Interviewer: The target is the type II secretion system pilot lipoprotein GspS, from Enterobacterales: MGNKLNLLVRTTSLFLVVAMAGCQNPQLTERQKTMSLNEQYNQLASVVAATKYLKYKCSRSDLPADSVIMKTANRVAVQKGWHSLSTEELVKHSDDIYHRLTKDSTQEQIKCNDFNRQLRKFINEL

The starting binder is a nanobody, numbered sequentially rather than by an antibody scheme: QVQLQESGGGLVQPGGSLRLSCAASGSISSIFNMGWYRQVPGKERELVATIYPFGLRLFADSARGRFTISRGNAKNTVYLQMNNLKPEDTAVYYCWSRELTGSGRETWGQGTQVTVSS

A model of the two together, with the target as the first chain:
């Protein structure tokens, strides 16, 4: 167990985030491990979809190919202890979420600004 | 049809906190995202925060860092936790939802007053 998630609940993922990071414990890690498979797909797929939104709708053409984004998402999943995800299902979920984001009439600039902020850590791993 | 009912507004001192709740009823399976807008008399409604079905959130700059938005367990209730309130946060706060299909029909609650004053 080489991960130094000291004290439970870091990232914020948190779980919803809640869970786990910081404290010991281990609380964040346990919660991540106990999320249902559907919740794992939905959380990870939303990160992929929002990253693609940045790339295609927010002029972030510096972001890499969709396959690199997906590969990074799979690596993050493994780091969270999520070992049962199917890449094919993750692609399907992320495409659905992406299309819903493009149909949402909230101003594009608000989406671009907040996705850039929320995804900074994920983008740094690309 | 979707109906939205807000609660939790009130009077609070600067620096205080309030938690607003919005319960959705009716055709709730048609809802894509929900959130909160606010309105000072004489001005247009402005975004405060929204939440998408999978946990991504949007915030106006005035709210980011001080407010959080979440859904309840059954996904038909949305909460706005407002911390470190300032007099400029005084407004009527409206729950809002947008449908998944069609033109994205919006539904608004009746509003709840938040007043921040000494």
């Amino acid at each position: 167990m080489g991960n130094k998630l000291n004290l439970l609940v870091r990232t914020t993922s948190l779980f919803l985030v809640v869970a786990m990071a910081g404290c010991q414990n281990p609380q964040l890690t346990e919660r991540q491990k106990t999320m249902s498979l559907n919740e794992q797909y939905n959380q990870l797929a939303s990160v992929v979809a929002a990253t693609k939104y940045l790339k295609y709708k927010c002029s972030r053409s510096d972001l890499p190919a969709d396959s690199v984004i997906m590969k990074t998402a799979n690596r993050v999943a493994v780091q969270k202890g999520w070992h049962s995800l199917s890449t094919e299902e993750l692609v399907k979920h992320s495409d659905d979420i992406y299309h819903r984001l493009t149909k949402d009439s909230t101003q594009e600039q608000i989406k671009c600004n907040d996705f850039n902020r929320q995804l900074r850590k994920f983008i740094n791993e690309l | 049809q979707v109906q939205l009912q807000e609660s939790g507004g009130g009077l609070v001192q600067p620096g205080g906190s309030l938690r607003l709740s919005c319960a959705a009823s009716g055709s709730i399976s048609s809802i894509f995202n929900m959130g909160w807008y606010r309105q000072v008399p004489g001005k247009e409604r402005e975004l405060v925060a929204t939440i998408y079905p999978f946990g991504l959130r949007l915030f106006a700059d005035s709210a980011r860092g001080r407010f959080t938005i979440s859904r309840g367990n059954a996904k038909n209730t949305v909460y706005l936790q407002m911390n470190n309130l300032k007099p400029e946060d005084t407004a009527v706060y409206y729950c809002w939802s947008r449908e998944l299909t069609g033109s994205g029909r919006e539904t608004w609650g009746q509003g709840t007053q938040v007043t921040v004053s000494s």

Where do they meet?

Designer: On a mostly helical face of the target, including S46, I97, L101 and F115, and on its loop from D104 to T106. The binder's CDR2 supplies much of the contact. Every structure and binding effect here is a computer prediction, not a measurement.

Interviewer: Binder F54, in CDR2, rests against target N42, S46 and I97. What does F54T do?

Designer: It is predicted to be harmful, and the mutant has no reliable pose. Threonine is probably too small to replace the ring.

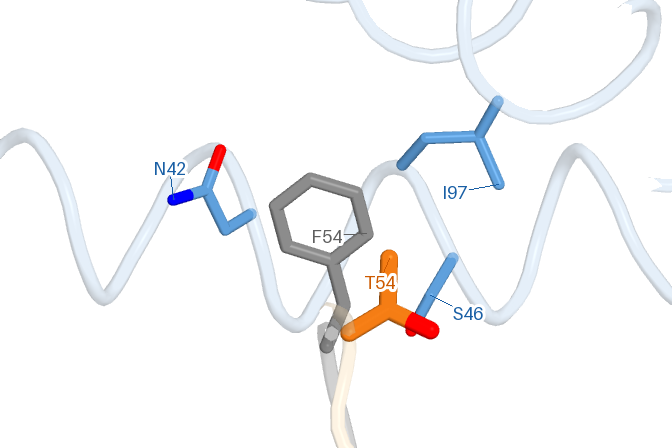
F54T beside target N42, S46 and I97, with the old side chain gray, the new one orange and target residues blue. In every panel, a dashed line is a polar contact in that particular model; the text follows the consensus of the predictions, so the two can differ.

Interviewer: In CDR3, L100 leans on target R100. What about L100R?

Designer: That comes out ahead in the prediction and becomes the incumbent, the best design so far. The new arginine makes a backbone hydrogen bond with target R100, which doesn't readily explain why this side chain is preferred.

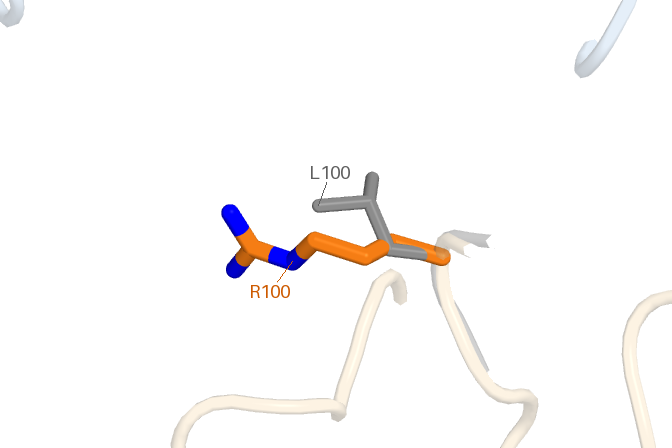
L100R, with no target residue close enough to be drawn.

Interviewer: How about F32Y+L56R? F32 in CDR1 touches target R100, and L56 in CDR2 touches target F115 and Q118.

Designer: The pair is predicted to be very damaging, leaving no dependable pose. A charge against F115 may be costly, but neither change can be blamed alone.

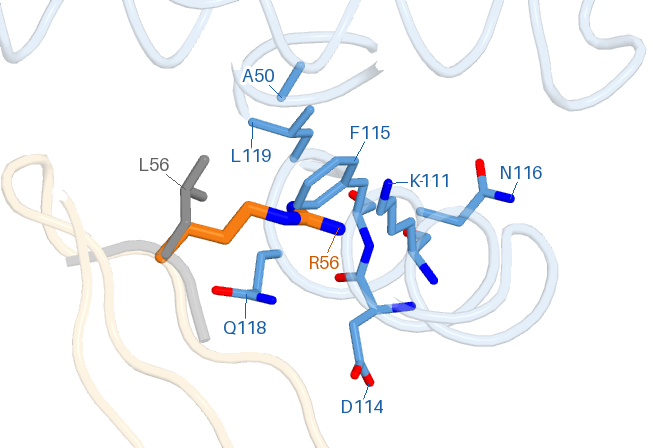
L56R among target residues including A50, F115, Q118 and L119.

Interviewer: L58 in CDR2 lies against target T106, K111 and F115. And L58E?

Designer: It falls far behind in the prediction, again without a trustworthy pose. Despite the nearby lysine, this spot seems to need a nonpolar side chain, and target D114 could repel an acid.

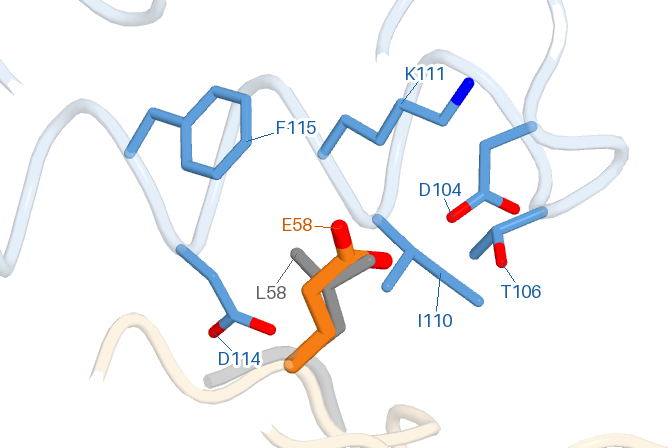
L58E among target residues including T106, I110, K111, D114 and F115.

Interviewer: Binder G104, in CDR3, has no lasting contact with the target. What does G104Y bring?

Designer: The prediction has it as harmful. The tyrosine reaches target K103, and that added contact doesn't explain the loss.

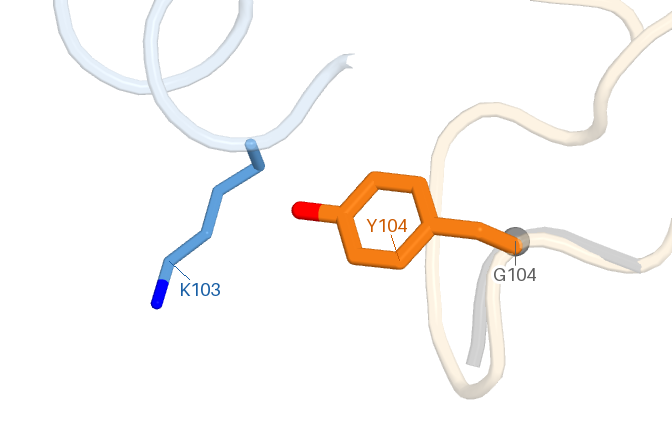
G104Y beside target K103.

Interviewer: G55 in CDR2 only grazes target Q118. What happens with G55L?

Designer: It comes out behind in the prediction. Leucine still just brushes Q118, and the binder shifts. The loop may depend on backbone angles that glycine adopts easily.

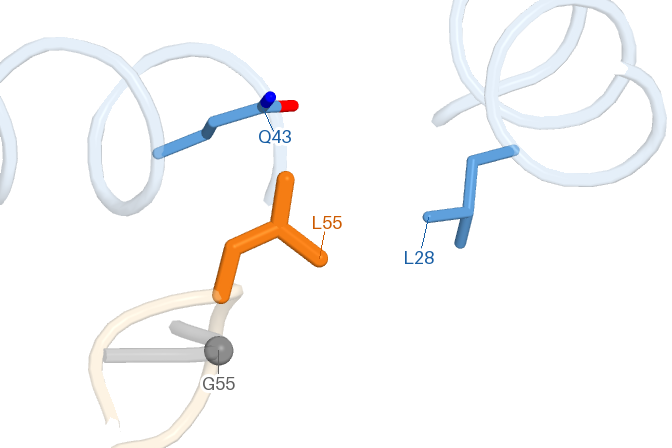
G55L with target L28 and Q43.

Interviewer: In the incumbent, CDR3's R98 makes only glancing contact with target D104 and S105. How does R98W fare?

Designer: It is predicted to be damaging. Tryptophan settles against target K103 and D104, but the pose moves and binder N33 loses its hydrogen bond to D104. The bulky ring may fit this polar loop poorly.

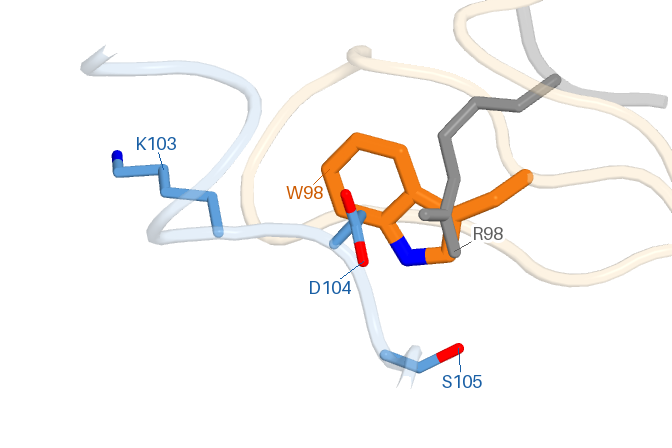
R98W beside target K103, D104 and S105.

Interviewer: And R98E, at that same lightly touching position?

Designer: This one is predicted to be advantageous and takes over as the incumbent. Glutamate hydrogen-bonds to target S105, both side chain and backbone. Those bonds apparently outweigh sitting against the like-charged D104 and losing N33's bond to it.

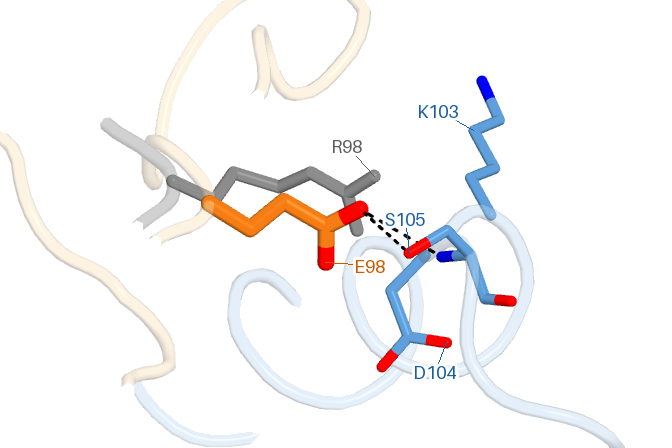
R98E beside target K103, D104 and S105.

Interviewer: Binder F54 now rests on target S46. What does F54Y do?

Designer: The predicted harm is large. Tyrosine hydrogen-bonds to target N42 and contacts N42, Q43 and S46. Binder L56 picks up target S46 and A50, but binder Y52 comes off target F115. Accommodating the hydroxyl may disturb neighboring packing.

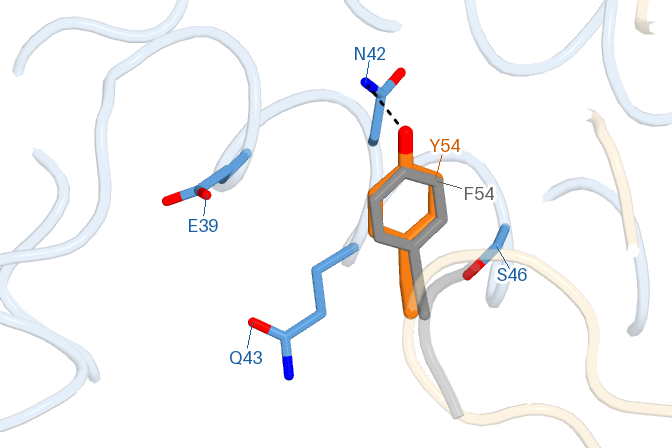
F54Y with target E39, N42, Q43 and S46.

Interviewer: What if F54P replaces that ring on S46?

Designer: It also lands far behind in the prediction. Proline touches target N42 and Q43, and binder L56 trades target Q118 for S46. Y52 again loses F115, suggesting that phenylalanine helps seat the whole loop.

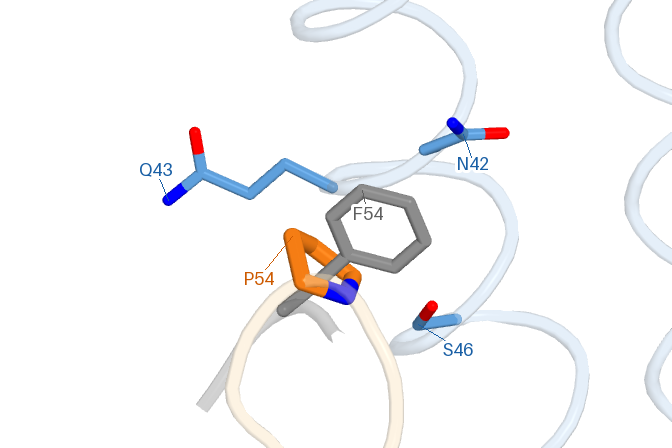
F54P with target N42, Q43 and S46.

Interviewer: Consider N33E+T101V. N33 in CDR1 skims target T106, and T101 in CDR3 skims target R100.

Designer: Together they are predicted to be very harmful. The glutamate hydrogen-bonds to T106 but sits near target D104, while the valine hardly touches R100. Another acid near D104, alongside binder E98, may be too much, though the changes aren't separated.

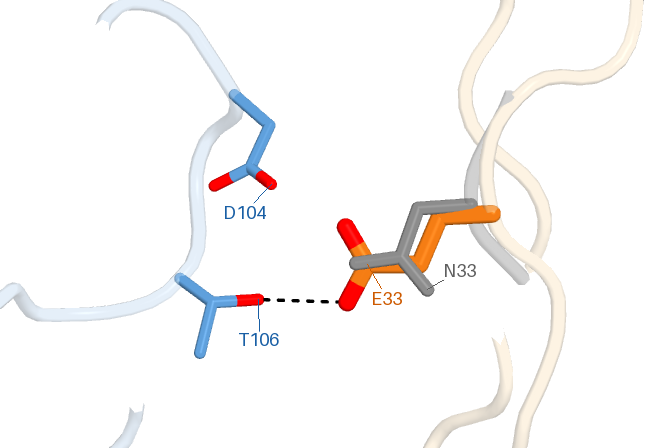
N33E beside target D104 and T106.

Interviewer: What of R57G+E99D? R57 in CDR2 has a backbone hydrogen bond with target Q118, and E99 in CDR3 brushes target R100.

Designer: This mutant comes out far behind in the prediction. Glycine keeps the backbone bond, and aspartate has no stable contact. So small a difference doesn't explain the drop, although glycine might loosen CDR2.

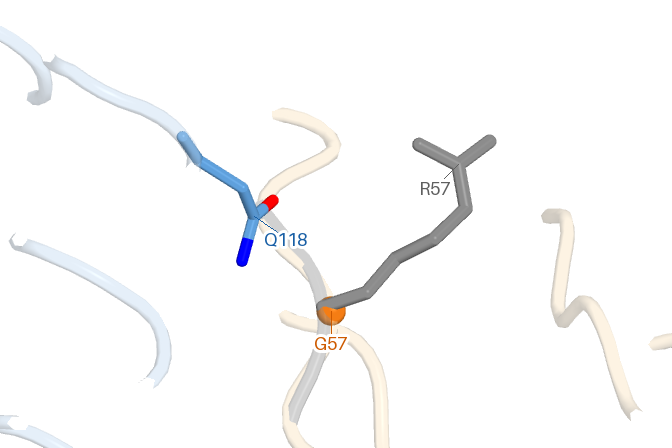
R57G beside target Q118.

Interviewer: Take P53S+L56F, both in CDR2. P53 has no regular target contact, and L56 lies on target F115 and Q118.

Designer: The pair is predicted to be helpful and is the new incumbent. Serine stays off the target. Phenylalanine keeps F115 and Q118 and adds target V47, A50 and L119, while binder L58 loses F115. The ring plausibly fills this hydrophobic patch better, but this mutant alone can't assign credit.

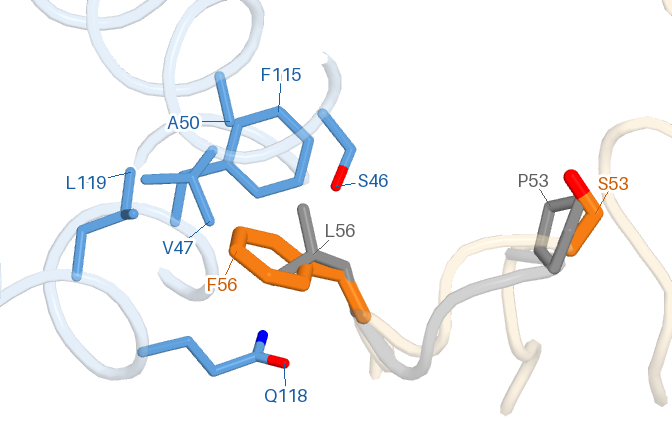
P53S+L56F with target S46, V47, A50, F115, Q118 and L119.

Interviewer: On this background, F54 touches target S46 and I97. How does F54Y go here?

Designer: It comes out behind in the prediction, less severely than before. Tyrosine keeps both contacts, but the pose shifts and binder F56 gains target S46. Once more, the hydroxyl seems hard to fit without rearrangement.

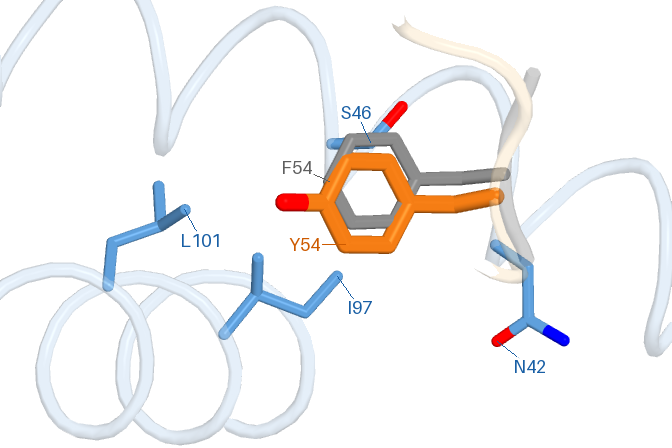
F54Y with target N42, S46, I97 and L101.

Interviewer: F56 covers target V47, A50, F115, Q118 and L119. What does F56L do, with S53 retained?

Designer: The reversal is predicted to be damaging. Leucine holds only F115, and binder E106 loses a hydrogen bond to target S105. This isolates the ring's benefit, probably from its broader packing. The serine's contribution remains unclear.

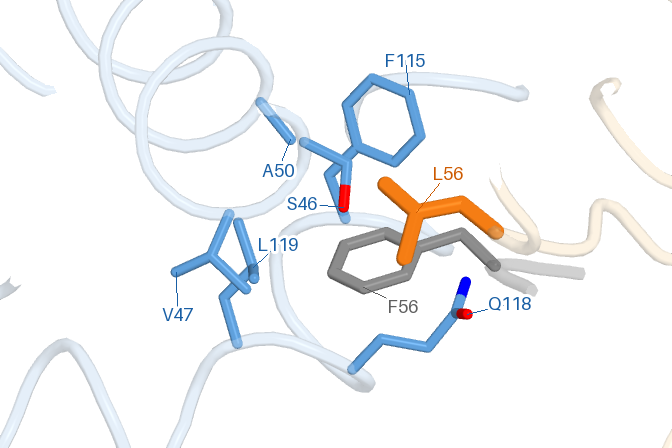
F56L with target S46, V47, A50, F115, Q118 and L119.

Interviewer: Binder G104 now just grazes target R100. What about G104I?

Designer: It is predicted to be tolerated, with no real gain, so the incumbent stays. Isoleucine rests on target D104. Backbone hydrogen bonds to target R100 are lost from binder R100 and G102 and gained from E99, perhaps evening things out.

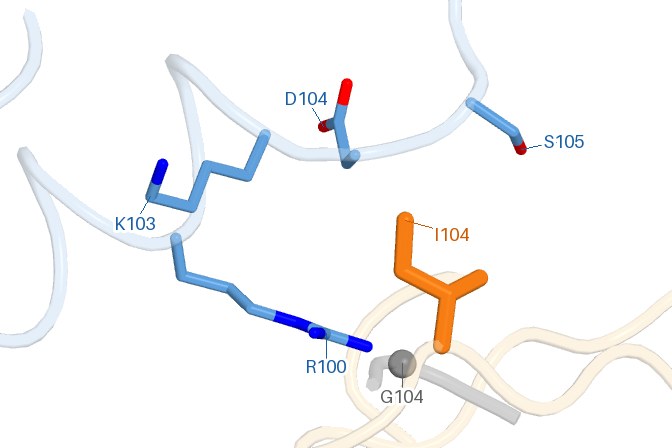
G104I with target R100, K103, D104 and S105.

Interviewer: And G104R, replacing that same glycine near target R100?

Designer: Predicted to be harmless, it comes out about level and isn't kept. Arginine hydrogen-bonds to the backbone of target K103, while binder G102 loses its bond to target R100, seemingly an even exchange.

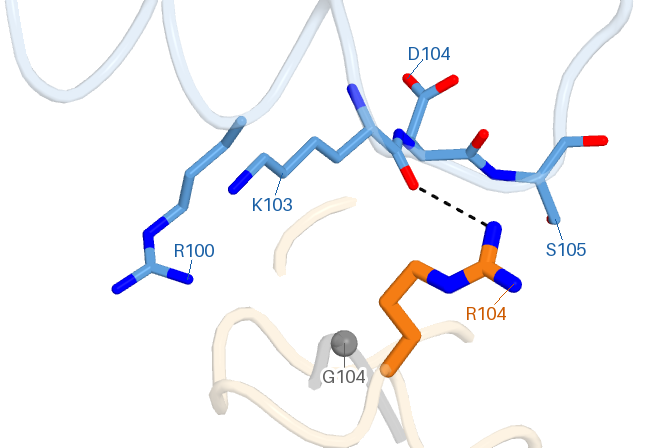
G104R with target R100, K103, D104 and S105.

Interviewer: Which design is best overall?

Designer: P53S+L56F+R98E+L100R, which comes out far ahead of the start in the prediction, with a confidently modelled interface: QVQLQESGGGLVQPGGSLRLSCAASGSISSIFNMGWYRQVPGKERELVATIYSFGFRLFADSARGRFTISRGNAKNTVYLQMNNLKPEDTAVYYCWSEERTGSGRETWGQGTQVTVSS

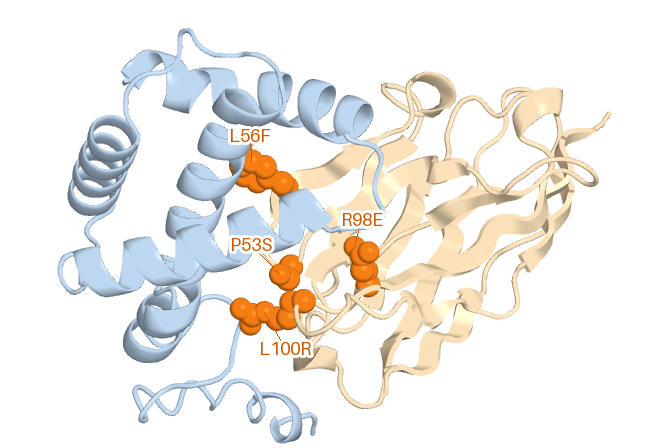
The whole final complex, with the target pale blue, the binder pale orange and side chains that differ from the start as orange spheres.

Interviewer: What does this target want from a binder?

Designer: The predictions favor a hydrophobic CDR2: phenylalanine at 54 against target S46 and I97, phenylalanine at 56 on the patch around V47, A50, F115 and L119, and leucine at 58 against T106, I110 and K111. Binder F32 and Y52 extend the packing onto target L101, though neither is changed on its own.

Around that core they favor polar contacts. Binder E98 bonds to target S105, and framework R64 forms a salt bridge with target D114. Backbone hydrogen bonds link binder R57 and F59 to target Q118 and D114, and CDR3 to target R100, with arginine preferred over leucine at binder position 100.

They disfavor threonine, proline or tyrosine at 54, leucine at 55, an acid at 58, and big aromatics at 98 or 104. A new contact offers little predicted benefit if it unsettles the packing already there.